Designing a nanobody against bacterial UDP-glucose 6-dehydrogenase

The target is a segment of bacterial UDP-glucose 6-dehydrogenase, the enzyme that oxidizes UDP-glucose to UDP-glucuronic acid. The site consists of hydrophobic strands and the helices and loops around them. All structures and binding effects described here are computed predictions, and none is an experimental measurement.

Target sequence: MKVCVIGTGYVGLVSGVCFAEIGNTVFCVDKDKDKIKLLKAGKVPIFEEGLVELIKKDIKNGNLVFNSDTGNAIKKSEIIFIGEA

Starting nanobody (VHH) sequence: QVQLVESGGGLVQPGGSLRLSCAASGFTSSNYLMGWFRQDPGKEREFVAALLSSDDGTAYADSVKGRFTISRDNAKNTLYLQMNNPKPEDTAVYYCARTGPGGMLSIGGDEGYWGQGTQVTVSS

In silico complex, binder last:
């Protein structure tokens, strides 16, 4: 399925990777364009064992996409998930 | 009990304006992501606009940017969609929605809370 995850904090990143690993196409969005640029390059601002490797894998296979255009990501998605408290 | 009731639909001429309302009960609207979606007969429901949590801003589909404005009146616990310069392509049933338990909304499915919809018809 296509899933939009709103927010790229800890919950958003971990949940987004989990959704991608089970076979979804995931659009993780954040209004912070600089943070999105770093995430696209695999530079993750939080520590979670194995997370960076999974993010890089899922970016490479197209199952995890980072973007700052929230409206476009929602339009493409079947499910919206709030990744921020 | 969570309820969402849309109103304000009707017939509007191209270039006119119309404001849709979504009266919320059973929860405080400013605590949740809420949005407007629309559906033509025989087509899938599509995103129009969302009001993210109180400080996260707004999101719009490209097709409505600059014409539609989403807003909220916290005193009335009511979500609005101001539709300026509507086009015939905007003709649809408009639905108000809120994320459900766990912060999820299924646009075409059962997850989340949905109103029953209000018809907007833009004459051409």
């Amino acid at each position: 399925m296509k899933v939009c995850v709103i927010g790229t904090g800890y919950v958003g990143l971990v949940s987004g990777v989990c959704f991608a690993e089970i076979g979804n196409t995931v659009f993780c969005v954040d209004k912070d364009k600089d943070k999105i640029k770093l995430l696209k390059a695999g530079k993750v601002p939080i520590f979670e064992e194995g997370l960076v490797e999974l993010i890089k894998k899922d970016i490479k296979n197209g199952n995890l996409v980072f973007n700052s255009d929230t409206g476009n990501a929602i339009k493409k998605s079947e499910i919206i998930f709030i990744g921020e408290a | 009990q969570v309820q969402l009731v849309e109103s304000g639909g009707g017939l509007v001429q191209p270039g006119g304006s119309l404001r849709l309302s979504c009266a919320a009960s059973g929860f405080t609207s400013s605590n949740y992501l809420m949005g407007w979606f629309r559906q033509d007969p025989g087509k899938e429901r599509e995103f129009v606009a969302a009001l993210l949590s109180s400080d996260d801003g707004t999101a719009y589909a490209d097709s409505v940017k600059g014409r539609f404005t989403i807003s909220r009146d916290n005193a009335k616990n009511t979500l609005y969609l101001q539709m300026n310069n509507p086009k015939p392509e905007d003709t649809a049933v408009y639905y108000c929605a809120r994320t459900g338990p766990g912060g999820m909304l299924s646009i075409g499915g059962d997850e989340g809370y949905w109103g029953q919809g209000t018809q907007v018809t833009v004459s051409s």

Residues are numbered sequentially along each chain, with no antibody numbering scheme. At the start, the binder's CDR3 loop runs alongside a target strand, with Gly103, Leu105 and Ile107 making backbone-to-backbone hydrogen bonds to target Ile82, Ile80 and Glu78, respectively. Binder Leu33 and Thr99 rest against target Ile82, while binder Phe47 and Ala59 meet the target helix containing Thr70, Gly71 and Ile74. Each trial makes an edit to the incumbent, the best design so far, and is judged against it.

1. What does G57S do in the binder's CDR2? Predicted binding is much stronger, and the variant becomes the incumbent. Neither glycine nor serine keeps a lasting contact with the target, so contacts do not explain the gain. Serine allows fewer backbone shapes than glycine and may steady the loop.

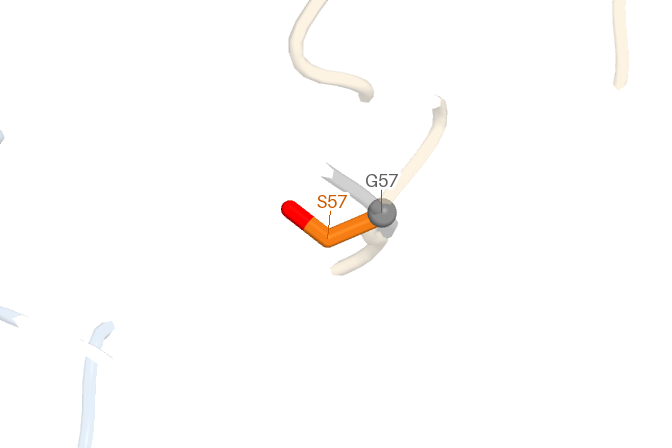
G57S is shown with the old side chain in gray and the new in orange; target residues, blue in the close-ups, are too distant to be drawn here. Each close-up shows one of several predicted models, with close polar atoms joined by dashes; a bond that most other predictions lack is treated as absent in the text.

2. How does L105I, a swap between isomers in CDR3, fare? It ranks far lower. Leu105 bonds to the backbone of target Ile80 and also nestles against that residue. Isoleucine keeps the hydrogen bond but loses the packing, and binder Phe37 now meets Ile80. Branching next to the backbone probably gives the side chain a poor shape for this spot, although it is still hydrophobic.

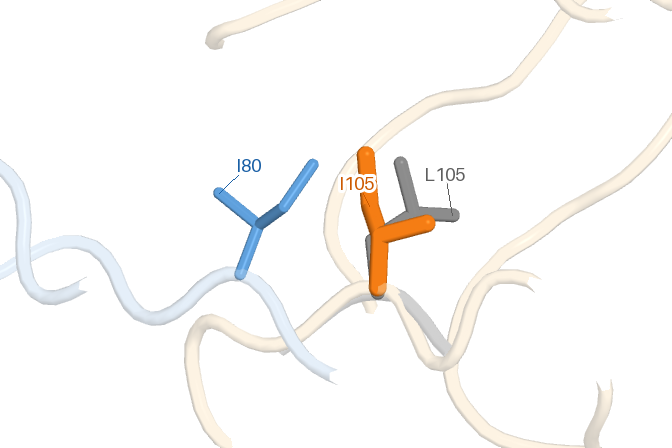
L105I is shown beside target Ile80.

3. What happens with T99L in CDR3? The variant comes out far behind in the prediction. Thr99 sits against target Ile82, but with leucine there the binder cannot be placed reliably, so its new contacts are unknown. One possibility is that the larger side chain does not fit the space threonine occupies.

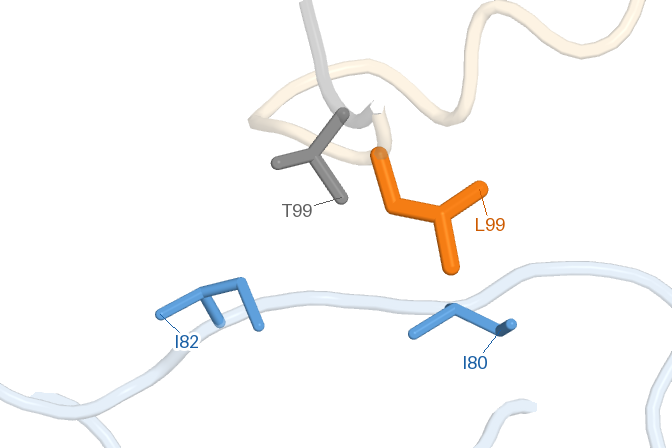
The T99L variant is overlaid on the incumbent's position, with target Ile80 and Ile82.

4. Does L33Y, which puts an aromatic ring in CDR1, change the picture? The modelled interaction gets much weaker. Leu33 touches target Ile82, and tyrosine keeps that contact while also reaching target Ile6. An added contact need not help: the bulky ring and its polar hydroxyl may be hard to accommodate among these aliphatic side chains.

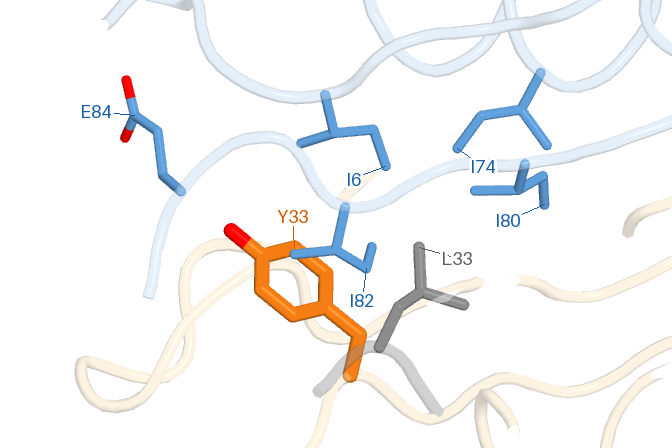
L33Y appears with target Ile6, Ile74, Ile80, Ile82 and Glu84.

5. What about a ring in CDR3, with L105Y? Predicted binding is much weaker. The backbone hydrogen bond to target Ile80 survives, but leucine's close fit against that residue is lost and the binder shifts on the target. The movement suggests that tyrosine cannot be housed in the original arrangement.

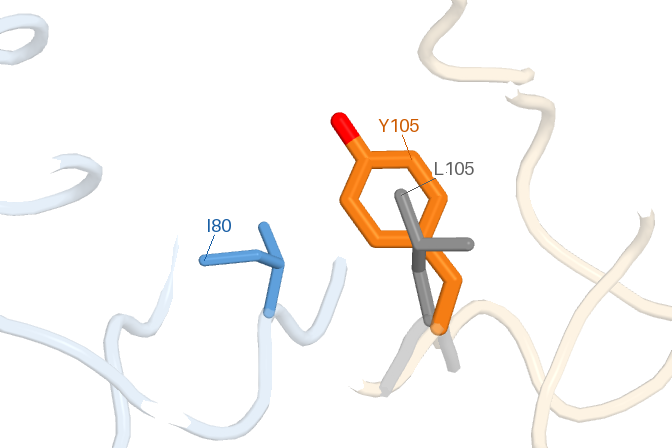
L105Y is drawn next to target Ile80.

6. What follows from M104A, which shortens a CDR3 side chain? The design ranks lower. In the incumbent, Met104 lies against target Phe81, whereas alanine only grazes target Ile79, Ile80 and Phe81. A methyl group is probably too short to cover the hydrophobic surface that methionine reaches.

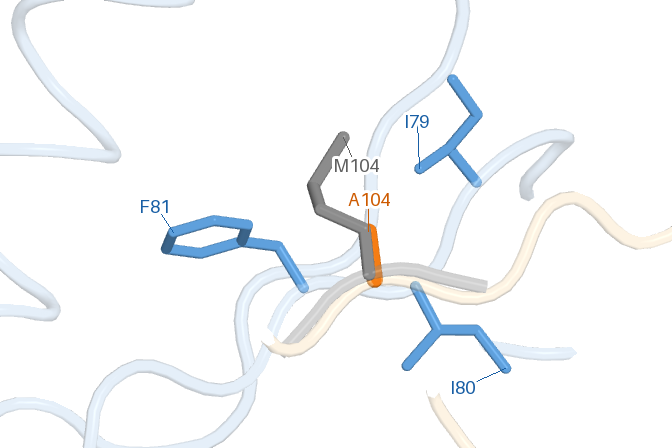
M104A is shown with target Ile79, Ile80 and Phe81.

7. How does the design respond to D110G, which removes a charge from CDR3? It comes out ahead in the prediction, and the new incumbent carries G57S/D110G. Position 110 has no persistent target contact before or after, but elsewhere binder Ser54 gains a hydrogen bond to target Glu84. The benefit seems indirect, perhaps arising because the lost charge or added flexibility lets the binder settle differently.

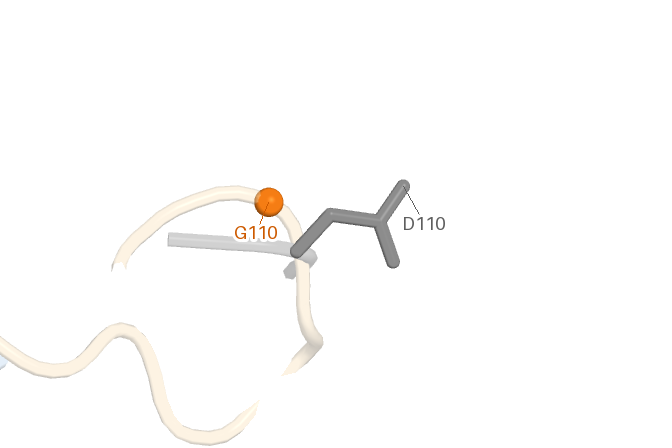
D110G is shown with no target residue near enough to draw.

8. What does M104F make of the CDR3 contact with target Phe81? Predicted binding is about the same, and the incumbent keeps methionine. Met104 now touches target Ile79 and Phe81, while phenylalanine keeps Phe81 and trades Ile79 for target Phe19. Taken with the alanine result, this suggests that hydrophobic bulk matters more here than exact shape.

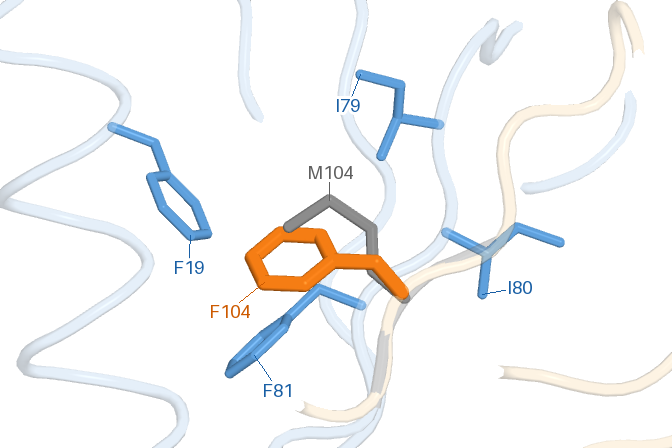
M104F appears among target Phe19, Ile79, Ile80 and Phe81.

9. Does G108N, which gives a CDR3 glycine a polar side chain, make a difference? The ranking hardly moves, so Gly108 stays. Neither residue engages the target consistently, and the new amide presumably has little to add to the interface or disturb in it.

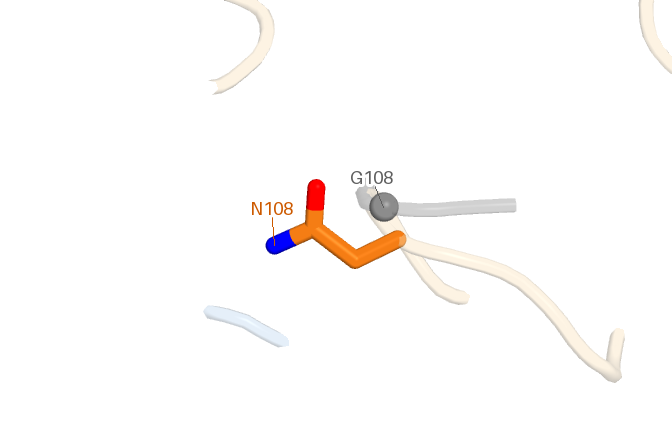
G108N is drawn without target residues, as none lies close enough.

10. Where does S106N, in the CDR3 stretch beside the target strand, leave the design? It finishes about level in the prediction and is not carried forward. Ser106 only brushes target Glu78 and Ile79, while asparagine makes fuller contact with Ile79. A neutral polar replacement seems to be tolerated, but the closer contact brings no evident gain.

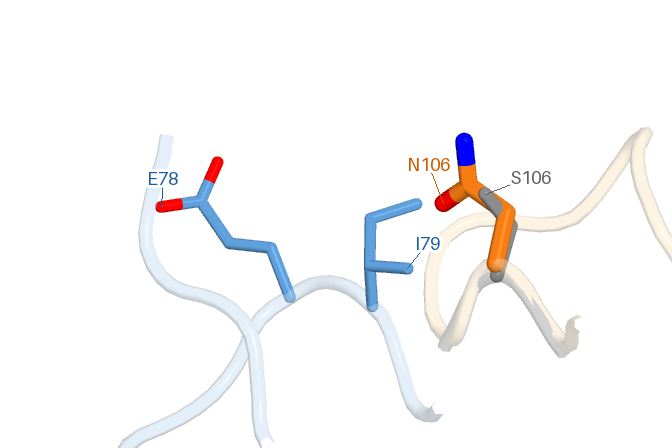
S106N is shown alongside target Glu78 and Ile79.

11. What is the effect of A50M, which lengthens a CDR2 side chain? The modelled interaction gets far weaker. Ala50 makes only glancing contact with target Ile74, and methionine extends to lie against target Ile80. Binder Leu105 and Ile107 already use that residue, so the long side chain may crowd an occupied part of the interface.

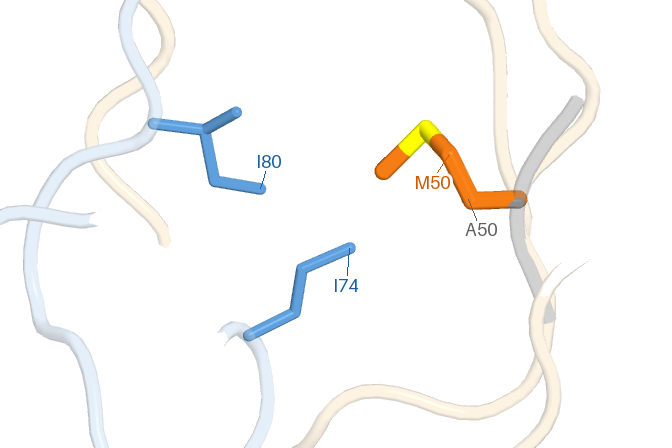
A50M appears with target Ile74 and Ile80.

12. How does S106E, an added negative charge in CDR3, compare with the incumbent? It comes out behind in the prediction. Glutamate presses against target Ile79, where serine only skims Glu78 and Ile79. Asparagine makes that same contact without penalty, which points to the charge as a likely cause, possibly through repulsion from target Glu78.

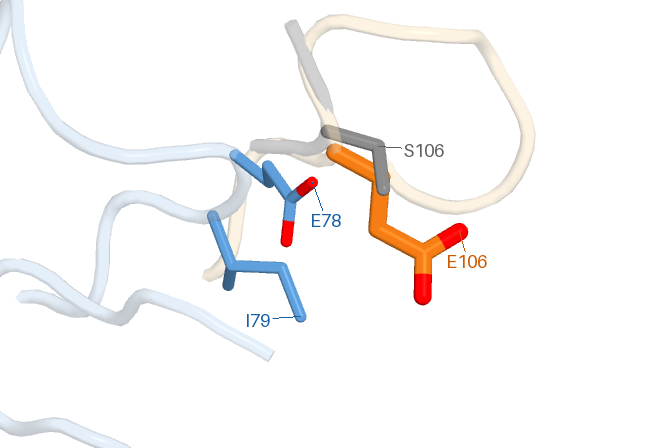
S106E is drawn beside target Glu78 and Ile79.

13. What comes of T99Y in CDR3? This variant ranks far lower. Threonine's contact with target Ile82 gives way to a complex too uncertain to interpret. Tyrosine retains a hydroxyl group and leucine does not, yet both fare badly, so their greater size is a plausible shared cause.

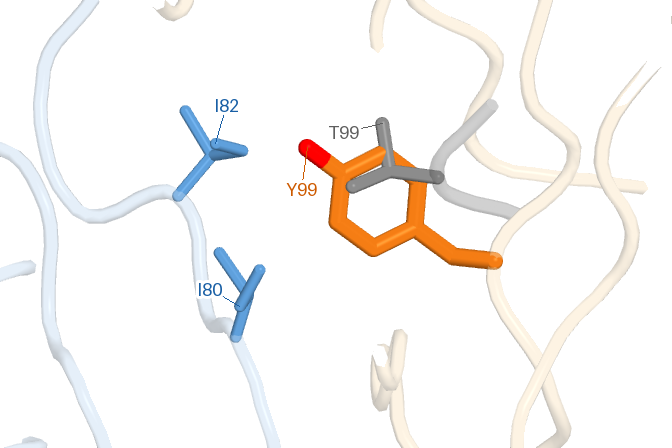
T99Y is shown with target Ile80 and Ile82.

14. How does A50L, a branched side chain in CDR2, turn out? Predicted binding is weaker. Alanine's light touch on target Ile74 becomes an equally faint brush with target Ile6, Ile74 and Ile80, and binder Phe37 gains contact with Ile80. As with methionine, the extra bulk appears to disturb the fit, even though the surroundings are hydrophobic.

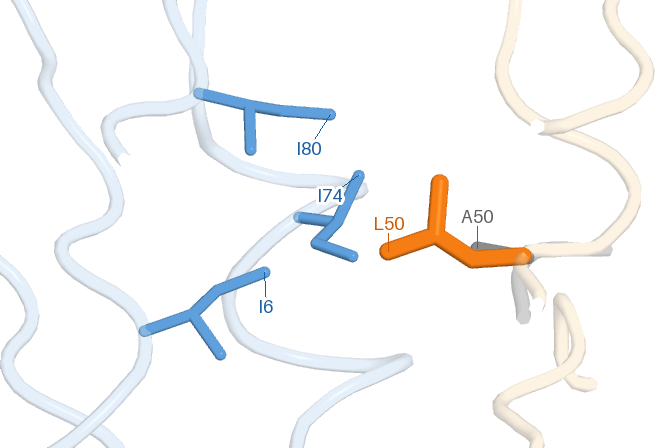
A50L appears near target Ile6, Ile74 and Ile80.

15. What happens when L105H places a polar ring in CDR3? The design falls far behind in the prediction. Leucine offers target Ile80 both a backbone hydrogen bond and hydrophobic contact, while the histidine variant has no dependable bound arrangement. Together with isoleucine and tyrosine, this suggests that the position needs leucine's shape as well as its nonpolar character.

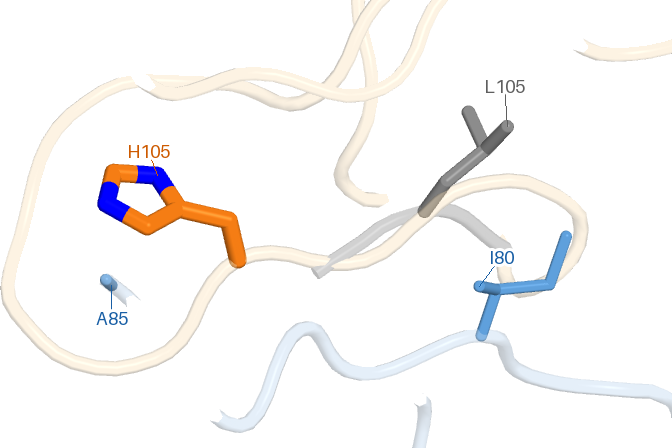
The L105H variant is superimposed on the incumbent's position, with target Ile80 and Ala85.

16. Does S106V, a small hydrophobic replacement in CDR3, alter the ranking? It ranks lower. Valine, like serine, has only marginal contact with target Glu78 and Ile79, so the contacts offer no explanation. Across the variants at this position, the pattern is consistent with a preference for a polar but uncharged side chain.

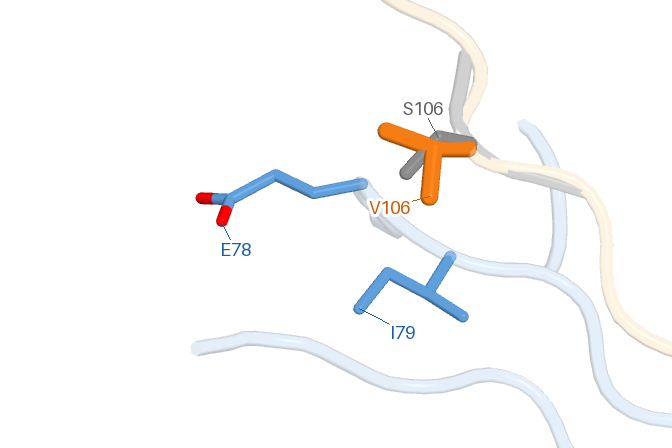
S106V is shown next to target Glu78 and Ile79.

17. What does D55Q, an exchange of acid for amide in CDR2, do? The modelled interaction gets much weaker. Asp55 forms a salt bridge with target Lys31. Glutamine replaces it with backbone-mediated hydrogen bonding to Lys31, a hydrogen bond to target Glu84 and contact with target Ile6. Nearby, binder Leu52 moves from target Ile6 to Thr70, and binder Ser54 rests against Glu84 but loses its hydrogen bond to it. The new contacts apparently cannot make up for the lost charge pair and the rearranged neighbors.

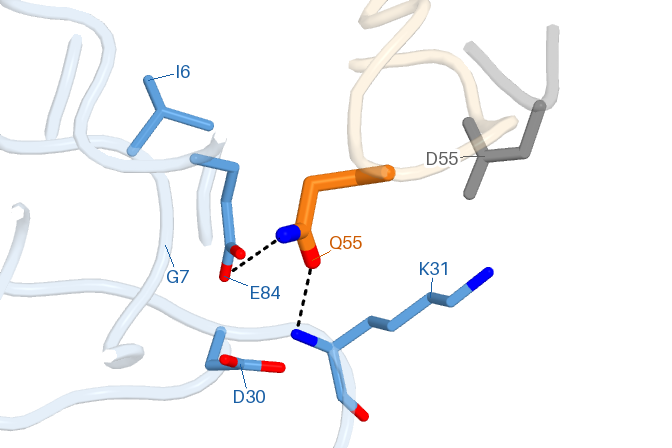
D55Q is shown with the old binder overlaid on the new arrangement, near target Ile6, Gly7, Asp30, Lys31 and Glu84.

18. How does G108S in CDR3 fare? Predicted binding is essentially unchanged, and the edit is not kept. Serine, like glycine, forms no stable contact with the target. Binder Asn31 gains a contact with target Ala85, without evident benefit. As with asparagine, a small polar side chain seems to matter little here.

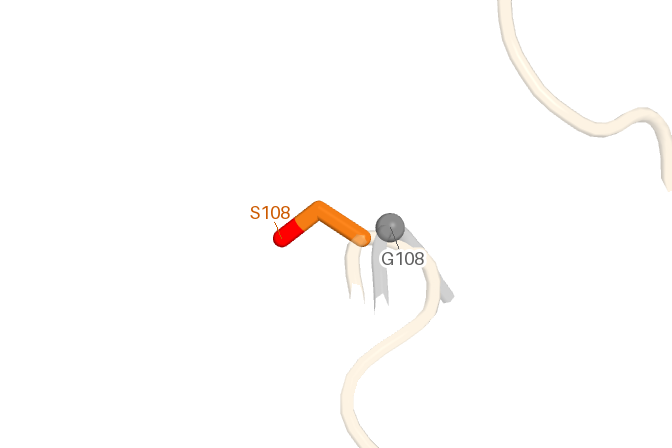
G108S is shown with no target residue within drawing distance.

The best design overall is G57S/D110G. Its predicted binding is much stronger than that of the starting nanobody, and its interface is modelled with confidence.

Final sequence: QVQLVESGGGLVQPGGSLRLSCAASGFTSSNYLMGWFRQDPGKEREFVAALLSSDDSTAYADSVKGRFTISRDNAKNTLYLQMNNPKPEDTAVYYCARTGPGGMLSIGGGEGYWGQGTQVTVSS

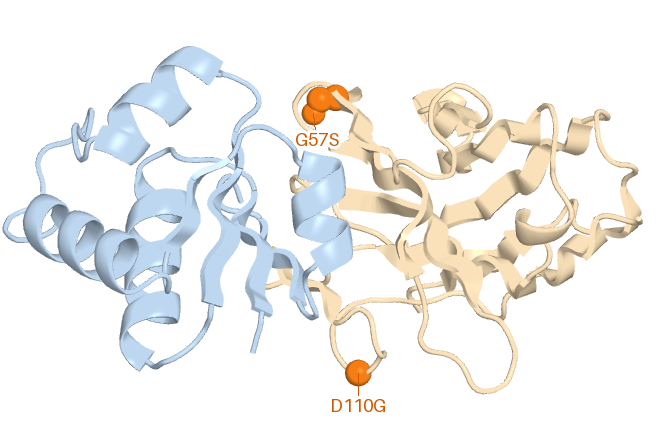
The whole final complex has the target in pale blue and the binder in pale orange, with orange spheres marking the G57S/D110G edits.

The predictions favor a binder whose CDR3 pairs with the target backbone at Glu78, Ile80 and Ile82, through Ile107, Leu105 and Gly103, and covers the nearby hydrophobic surface with well-fitted side chains. On the binder, they favor leucine at 105 against target Ile80, and a large hydrophobic residue, methionine or phenylalanine, at 104 against target Phe81. Binder Leu33 and the compact Thr99 suit target Ile82, and position 50 does best as a small alanine. Binder Phe47 and Ala59 cover the target helix and binder Leu52 meets target Ile6, though no trial tests alternatives there.

In the polar part of the site, the predictions favor keeping binder Asp55 paired with target Lys31 and binder Ser54 hydrogen-bonded to target Glu84. They prefer serine or asparagine at binder position 106, while position 108 accepts glycine, serine or asparagine. They also favor Ser57 and Gly110, which seem to act without direct target contact.

They disfavor extra bulk at binder positions 33, 50 and 99, isoleucine or a ring at 105, a shortened side chain at 104, glutamate or valine at 106, and trading the charge at 55 for glutamine's amide. Against this target, preserving the existing fit counts for more in the predictions than adding contacts.